A methionine lies at the middle of the binding site on this HEPN domain-containing protein from Gammaproteobacteria. It belongs to a largely nonpolar strip of helical surface, with charged side chains along the edges.

The target sequence is: MGVPSQEELTQALSTAAKMREQDKDPDHLAKCLLNQHYQLELMNKVVKAAKVYLRSGHGSREHSQLLKAIEQVEQHEHNSTDDLTKRPL

The starting binder, a 71-residue miniprotein with two helices joined by a loop, is: DDNDDDDDEEKARKIIKQIQLMIKALLSLIKEFAKGGGRPSDKSRKKLQNAIEVFEEAVEAAIKFLASLLS

A model of the two together, with the target as the first chain:
């Protein structure tokens, strides 16, 4: 078993968008689901790179690709916290 | 009773949190695996392979459940 099927992901995203369109997301649940889906997409890239690294005899190219995927997940965390720092003095 | 929607929302939040914890745990394990540099032990390789399998199964089930709660 791997990640959810494309059809299951499409339905989950459509449902979340519908909740936000109808203003039925007062506690931001659909927002959290959409953010979670994005994190899962990034994490899937990490998982794929890890599987390749495990199969490859641990080559330096595959190692570098794995580290880059990990960095993308960690950058998502930092980017979501930095938008409020552009205040003038 | 209209409180059923509140229970489903609470369940969904817990599942989202559990997914985030699973991502964090697997990412930490992968980082330790990659940090080793050379040839990892067979035990370390199997631990990572098992963790990936558990993660993929749990996430699939969790996303499927979340989709049904939001429908």
């Amino acid at each position: 078993m791997g990640v959810p099927s494309q059809e299951e992901l499409t339905q989950a995203l459509s449902t979340a968008a519908k909740m936000r369109e109808q203003d039925k997301d007062p506690d931001h649940l659909a927002k959290c689901l959409l953010n979670q889906h994005y994190q899962l997409e990034l994490m899937n890239k990490v998982v794929k790179a890890a599987k390749v690294y495990l199969r490859s005899g641990h080559g330096s190219r595959e190692h570098s690709q794995l580290l880059k995927a990990i960095e993308q997940v960690e950058q998502h965390e930092h980017n979501s916290t930095d938008d409020l720092t552009k205040r003038p003095l | 009773d209209d409180n059923d929607d509140d229970d489903d929302e609470e369940k969904a939040r817990k599942i989202i949190k559990q997914i985030q914890l699973m991502i964090k745990a697997l990412l930490s394990l992968i980082k330790e695996f990659a940090k080793g540099g050379g040839r990892p032990s067979d035990k370390s390789r199997k631990k990572l392979q098992n963790a990936i399998e558990v993660f993929e199964e749990a996430v699939e089930a969790a996303i499927k459940f979340l989709a049904s709660l939001l429908s």

All structures and outcomes here are computed predictions, not measurements, and real binding may differ.

At the start, the binder's Ile23, Leu26, Leu27 and Phe55 surround that methionine, target Met43. Every swap is made in the binder, and each variant is compared with the parent sequence, the best design so far. Swaps carry forward only when the modelled interaction gets stronger.

What happens on changing alanine 67 to leucine? The modelled interaction stays about the same. This second-helix position rests against target Ala12, and leucine also reaches target Glu8. The extra contact brings no evident benefit, so alanine stays.

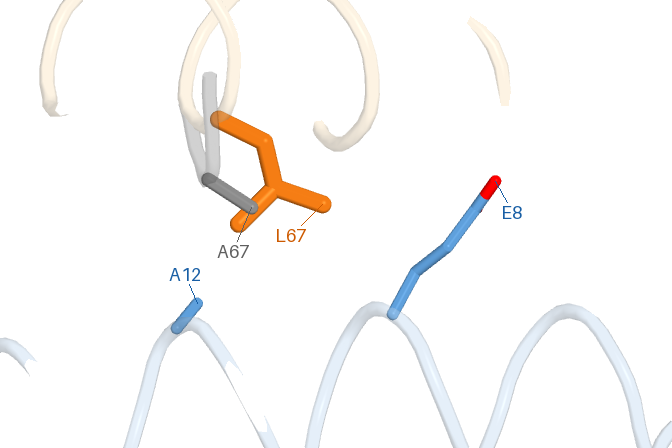
Alanine 67 to leucine, with the old side chain gray, the new one orange, and target Glu8 and Ala12 blue. Dashes in these pictures mark polar contacts in a single prediction; the text follows the consensus of the predictions, so the two can differ.

What about isoleucine 63 to leucine, one turn earlier? The modelled interaction gets stronger, and the swap is kept. The side chain holds on to target Leu40 and trades target Pro4 for Leu9, while binder Ala12 loses target Leu29. The two side chains are equal in size, so the gain probably comes from where they branch.

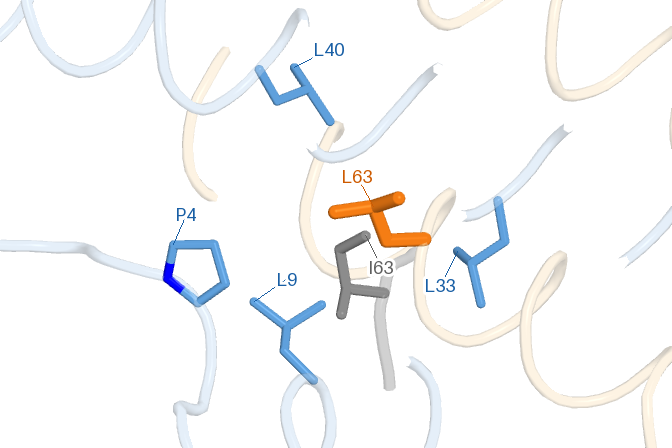
Isoleucine 63 to leucine, among target Pro4, Leu9, Leu33 and Leu40.

How does valine 59 to tyrosine fare? The modelled interaction is essentially unchanged, and valine remains. Both side chains meet target Leu40, so the ring finds no new partner. On the first helix, binder Leu27 gains target Val73 while binder Ile23 loses target Leu40.

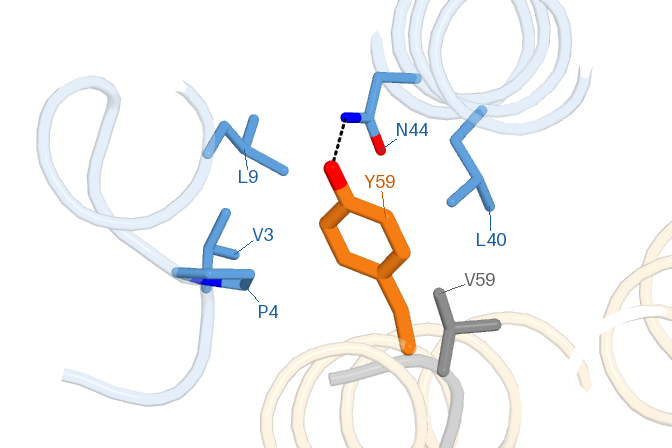
Valine 59 to tyrosine, near target Pro4, Leu9, Leu40 and Asn44.

What follows from phenylalanine 55 to tyrosine? A stronger modelled interaction makes this the parent sequence. Phenylalanine lay against target Met43, and tyrosine covers both Met43 and Val47, which suggests a better seated ring. Farther along the second helix, binder Lys64 also picks up target Ser5.

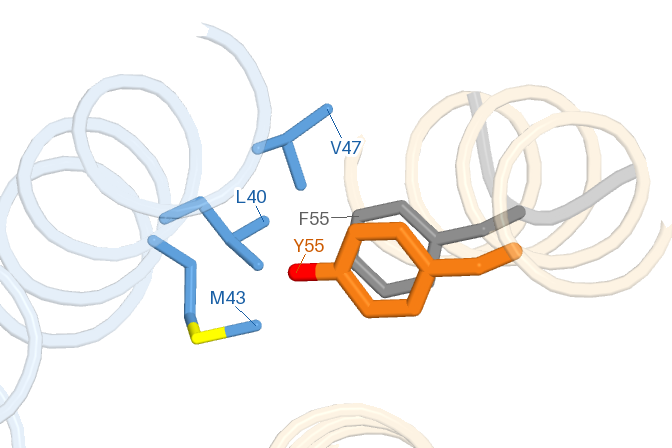
Phenylalanine 55 to tyrosine, beside target Leu40, Met43 and Val47.

What if isoleucine 19 goes to histidine and proline 40 to leucine? The modelled interaction gets much weaker, and both swaps are dropped. Binder Ile19 had touched target Leu40, and the loop proline target His58, but the variant cannot be placed reliably. A polar ring on nonpolar surface or a looser loop could be responsible.

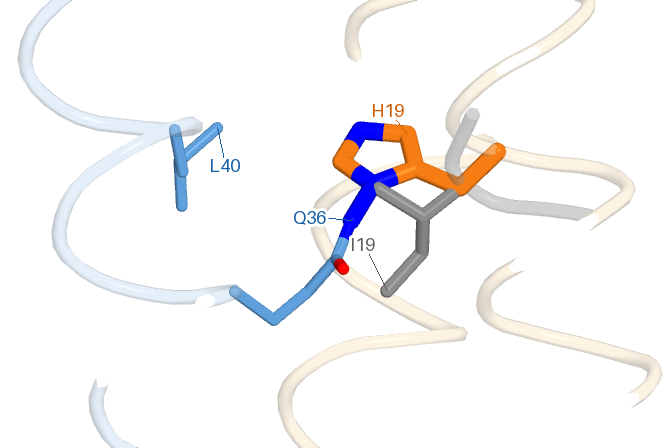
Isoleucine 19 to histidine, with target Gln36 and Leu40.

How do aspartate 8 to lysine and leucine 26 to lysine work together? They leave the modelled interaction far weaker, with no trustworthy arrangement of the complex. In the parent sequence, which stands, Asp8 meets target Leu29 and Leu26 meets target Met43. Burying a charge beside the methionine is a plausible cost, though the swaps are not separated.

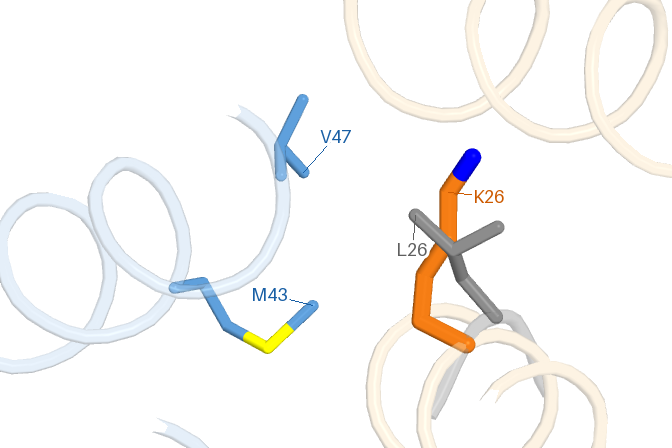
Leucine 26 to lysine, with the variant laid onto the earlier design's pose beside target Met43 and Val47.

What comes of phenylalanine 33 to histidine with glutamate 60 to methionine? The modelled interaction strengthens, and both carry forward. Histidine keeps the ring's contacts with target Tyr53 and Leu54. Glutamate only grazed target Gln6, and methionine grazes Gln6 and Leu9. Elsewhere, binder Phe65 gains target Gly2, binder Ile30 loses target Val46, and binder Asp5 nears the like charge of target Asp27. These mixed shifts do not explain the gain.

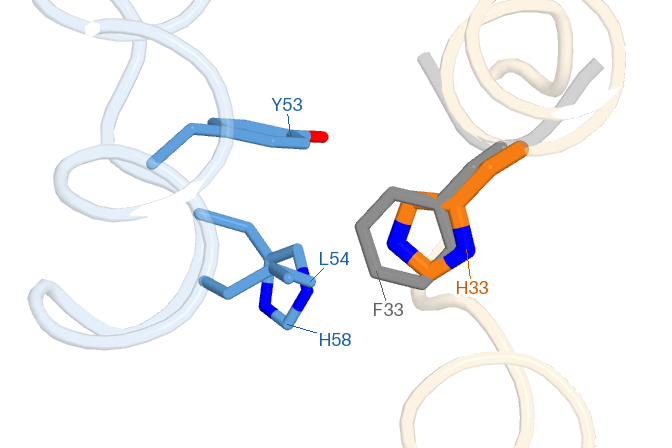
Phenylalanine 33 to histidine, next to target Tyr53, Leu54 and His58.

What does isoleucine 23 to arginine do? The modelled interaction weakens sharply, so isoleucine stays. From the first helix, it touches target Gln39, Leu40 and Met43. Arginine gives up Leu40 and forms a salt bridge with target Glu77, while binder Gln20 loses its hydrogen bonds to target Gln36 and Gln39. The new charge pair apparently cannot repay this disruption at the centre.

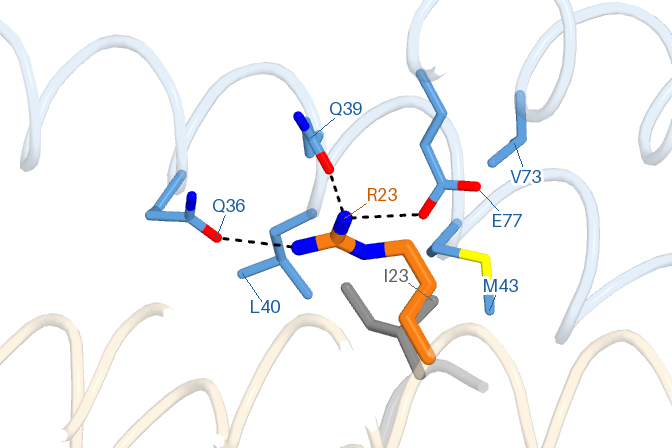
Isoleucine 23 to arginine, among target Gln39, Leu40, Met43 and Glu77.

And lysine 31 to arginine? The modelled interaction holds level, and lysine is retained. Either side chain lies along target Ile70 and forms a salt bridge with target Glu74, as suits a long carbon stem with a positive tip.

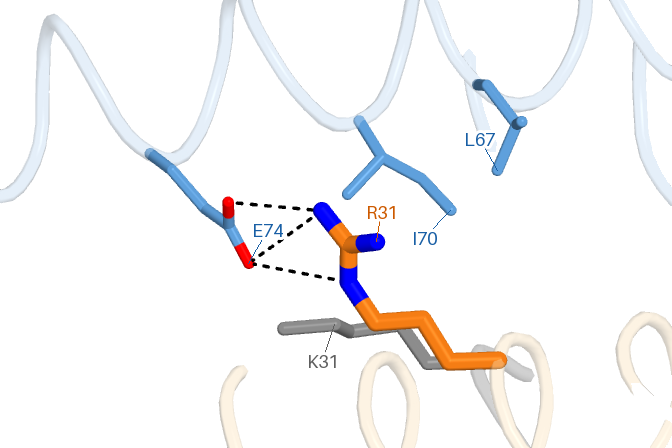
Lysine 31 to arginine, beside target Leu67, Ile70 and Glu74.

What happens with alanine 12 to aspartate, lysine 64 to valine and phenylalanine 65 to histidine? The modelled interaction becomes much weaker, and none is kept. Binder position 12 only brushes target Leu29 either way. Lys64 had stretched along target Val3, Pro4, Ser5, Gln6 and Leu9, whereas valine reaches only Pro4. Phe65 had covered target Gly2, Val3 and Pro4, whereas histidine finds no lasting partner. Releasing the target's N-terminal segment probably contributes.

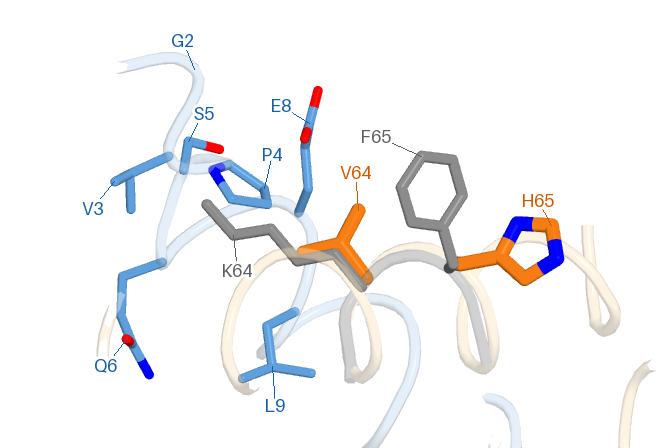
Lysine 64 to valine and phenylalanine 65 to histidine, along target Gly2 through Gln6, Glu8 and Leu9.

How does a variant with isoleucine 23 to glutamate, glutamate 56 to asparagine and leucine 70 to aspartate fare? Its modelled interaction is far weaker and its placement uncertain, so it is discarded. Acids replace the binder's nonpolar contacts around target Met43, at position 23, and around target Met19, Leu29 and Leu33, at position 70. Asparagine also lacks the charge that paired binder Glu56 with target Lys51. Any of these could matter.

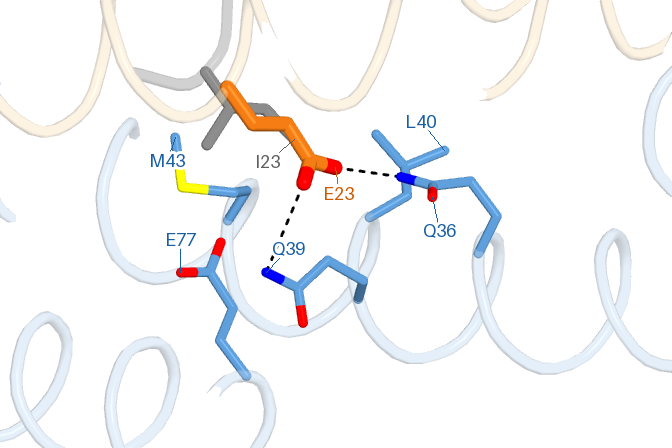
Isoleucine 23 to glutamate, with target Gln39, Leu40, Met43 and Glu77.

What about isoleucine 16 to valine, glutamine 20 to glutamate and alanine 34 to leucine, all on the first helix? The modelled interaction hardly moves, and the parent sequence stands. Valine preserves contact with target Cys32 and Gln36. Glutamate loses the hydrogen bonds to target Gln36 and Gln39 and sits near the negative target Glu77. Leucine replaces a backbone hydrogen bond to target His63 with packing against Tyr53, His63, Leu66 and Leu67. Gains and losses may cancel.

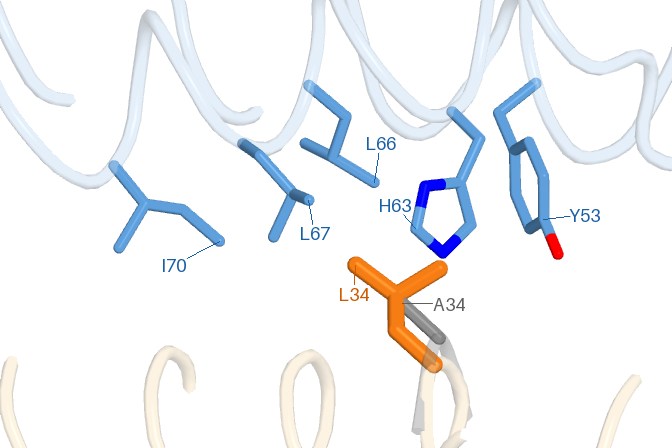
Alanine 34 to leucine, facing target Tyr53, His63, Leu66 and Leu67.

What results from glutamine 20 to alanine, lysine 24 to arginine and phenylalanine 65 to methionine? The modelled interaction gets weaker, and the swaps are set aside. Arginine forms a salt bridge with target Glu77, which lysine only skimmed. However, alanine cannot make glutamine's hydrogen bonds, and methionine lets go of target Gly2, Val3 and Pro4. Those losses seem to outweigh the bridge.

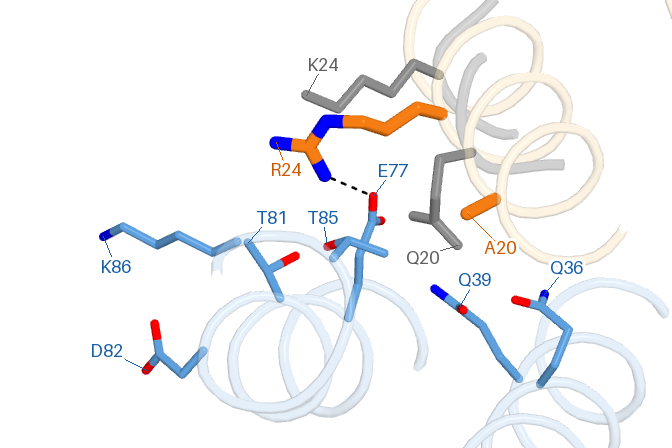
Lysine 24 to arginine and glutamine 20 to alanine, near target Gln36, Gln39 and Glu77.

What if lysine 31 goes to tyrosine, phenylalanine 65 to valine and alanine 67 to arginine? The modelled interaction is greatly weakened, no dependable complex emerges, and nothing carries forward. The swaps remove the charge that paired with target Glu74, shrink the side chain covering the target's N-terminus, and put a bulky charge where alanine met target Leu33. Their separate effects are unknown.

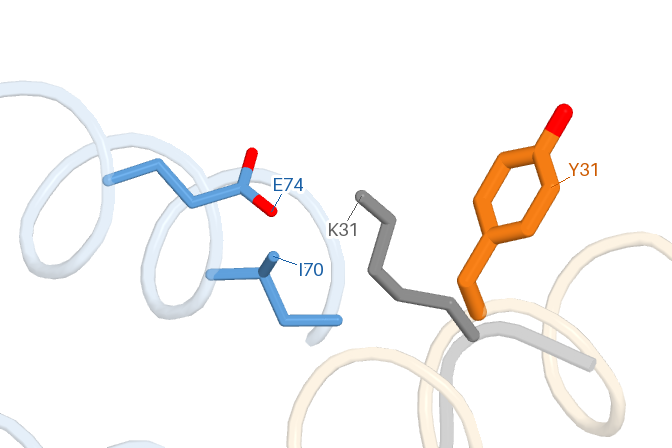
Lysine 31 to tyrosine, with the variant laid onto the earlier design's pose beside target Ile70 and Glu74.

How do aspartate 8 to lysine, glutamate 9 to arginine and lysine 46 to arginine fare? The modelled interaction grows stronger, and all three enter the parent sequence. Binder Glu9 had sat near the like charge of target Asp27. Arginine packs against that aspartate and forms a salt bridge, despite being near target Arg87. Binder position 8 still only brushes target Leu29, and position 46 has no stable contact, so the reversal at 9 is the likeliest contributor, though it is not isolated.

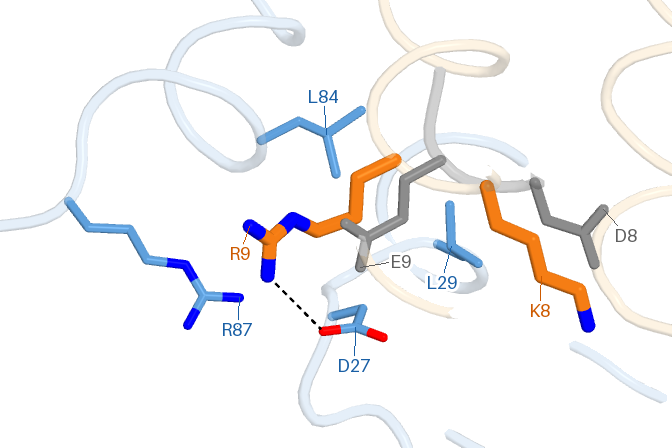
Glutamate 9 to arginine and aspartate 8 to lysine, near target Asp27, Leu29 and Arg87.

What comes of alanine 12 to tryptophan, glycine 37 to tryptophan and proline 40 to leucine? A weaker modelled interaction leaves the parent sequence in place. Where the small residues made little contact, Trp12 reaches target Leu29, Cys32 and Leu33, and Trp37 reaches target Ser60 and His63. Leucine, like proline, touches target His58. The added contacts do not account for the decline. Binder Arg9 stops packing against target Asp27, and losing both glycine and proline may strain the loop.

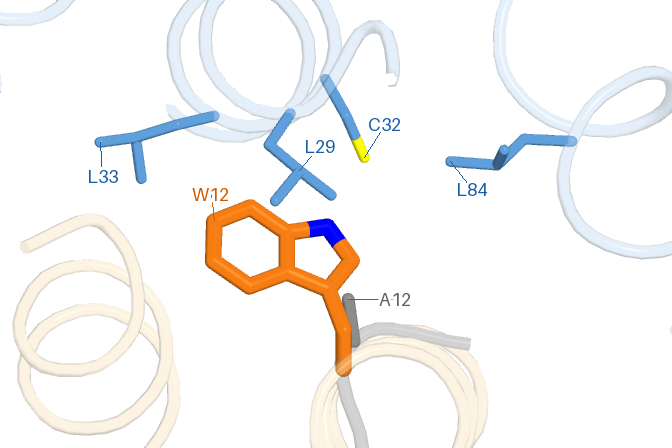
Alanine 12 to tryptophan, beside target Leu29, Cys32 and Leu33.

What about aspartate 5 to arginine, alanine 34 to methionine and alanine 67 to glycine? The modelled interaction gets stronger, and all are adopted. Arginine turns another like-charge pairing with target Asp27 into a salt bridge. Methionine exchanges the backbone hydrogen bond to target His63 for packing against Tyr53, His63, Leu66 and Leu67. Glycine largely gives up alanine's contacts with target Leu9 and Leu33. The first two look helpful, but leucine at 34 reached the same residues in a variant with no net gain, so the credit remains uncertain.

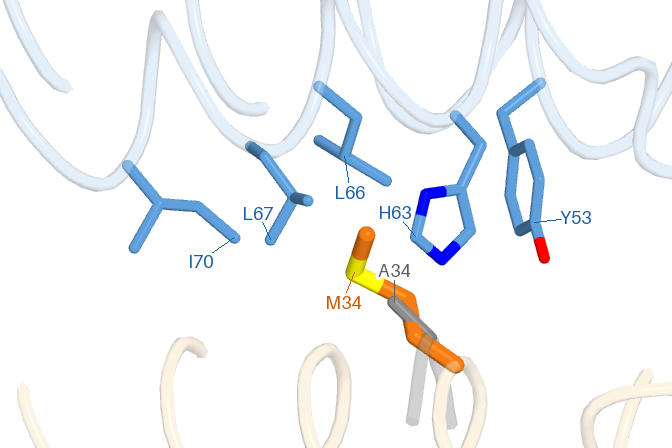
Alanine 34 to methionine, facing target Tyr53, His63, Leu66 and Leu67.

What follows from lysine 31 to alanine, arginine 45 to tryptophan and lysine 64 to proline? The modelled interaction turns much weaker, and the variant is dropped. Tryptophan settles against target Leu54, which arginine only grazed. Alanine, though, loses target Ile70 and Glu74, and proline keeps only Pro4 of the target's N-terminal segment. Proline may also distort the second helix, since it lacks a backbone hydrogen bond donor.

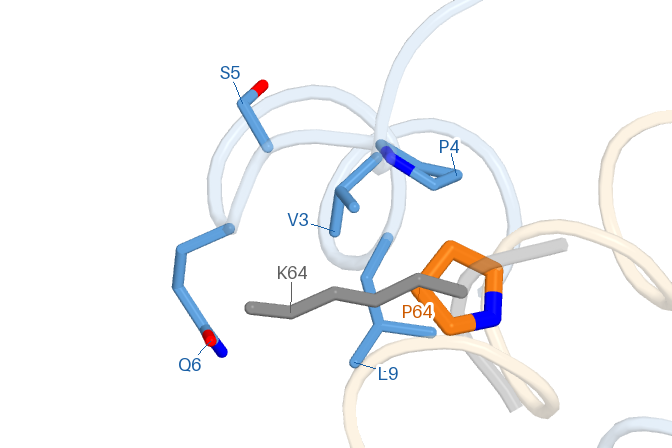
Lysine 64 to proline, along target Val3, Pro4, Ser5, Gln6 and Leu9.

What does leucine 70 to glutamate do alone? It makes the modelled interaction far weaker, so leucine stays. At the end of the second helix, leucine nestles among target Ala12, Ala16, Met19, Leu29 and Leu33. Glutamate instead hydrogen bonds to target Thr15, and binder Arg5 loses its salt bridge with target Asp27. The nonpolar pocket probably cannot accommodate a charge, which also fits the earlier variant carrying aspartate here.

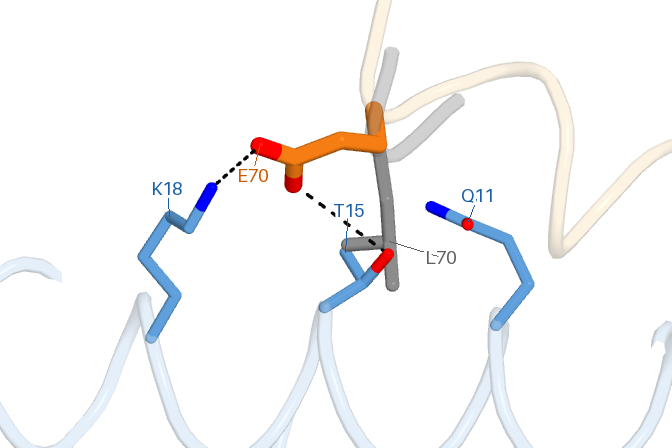
Leucine 70 to glutamate, with the old binder laid onto the new pose near target Gln11, Thr15 and Lys18.

The best design overall carries Arg5, Lys8, Arg9, His33, Met34, Arg46, Tyr55, Met60, Leu63 and Gly67. Its modelled interaction is far stronger than that of the starting binder, and its interface is predicted with confidence.

Its sequence is: DDNDRDDKREKARKIIKQIQLMIKALLSLIKEHMKGGGRPSDKSRRKLQNAIEVYEEAVMAALKFLGSLLS

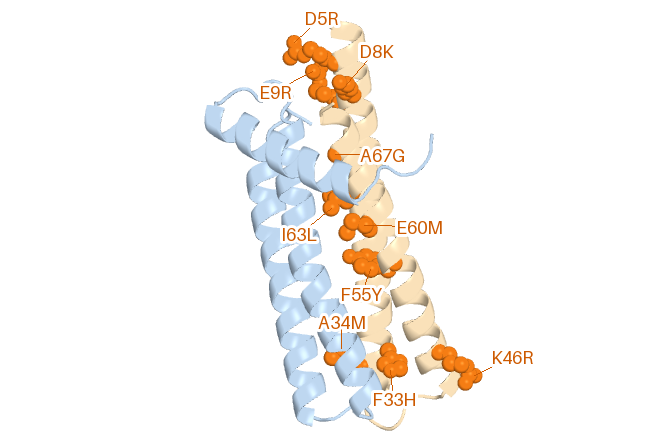
The whole final complex, with the target pale blue, the binder pale orange, and side chains that differ from the start as orange spheres.

For this target, the predictions favor a nonpolar core spread over both binder helices. That means isoleucine at 23 against target Leu40 and Met43, tyrosine at 55 over target Met43 and Val47, leucine at 63 between target Leu9 and Leu40, and leucine at 70 in the pocket by target Met19. Single swaps support each of these choices.

Around that core, where the evidence comes mostly from combined swaps, they favor arginines at 5 and 9 facing target Asp27, lysine or arginine at 31 facing target Glu74, and glutamine at 20 to hydrogen bond with target Gln36 and Gln39. Binder His33 and Met34 suit the patch around target Tyr53 and Leu54, while a long lysine at 64 and a phenylalanine at 65 cover the target's N-terminal segment.

The predictions disfavor charges in the core, especially at 23 and 70, even when a new salt bridge or hydrogen bond forms. More tentatively, they disfavor shortening Lys64, replacing Phe65, and exchanging the binder loop's glycine and proline for bulky side chains.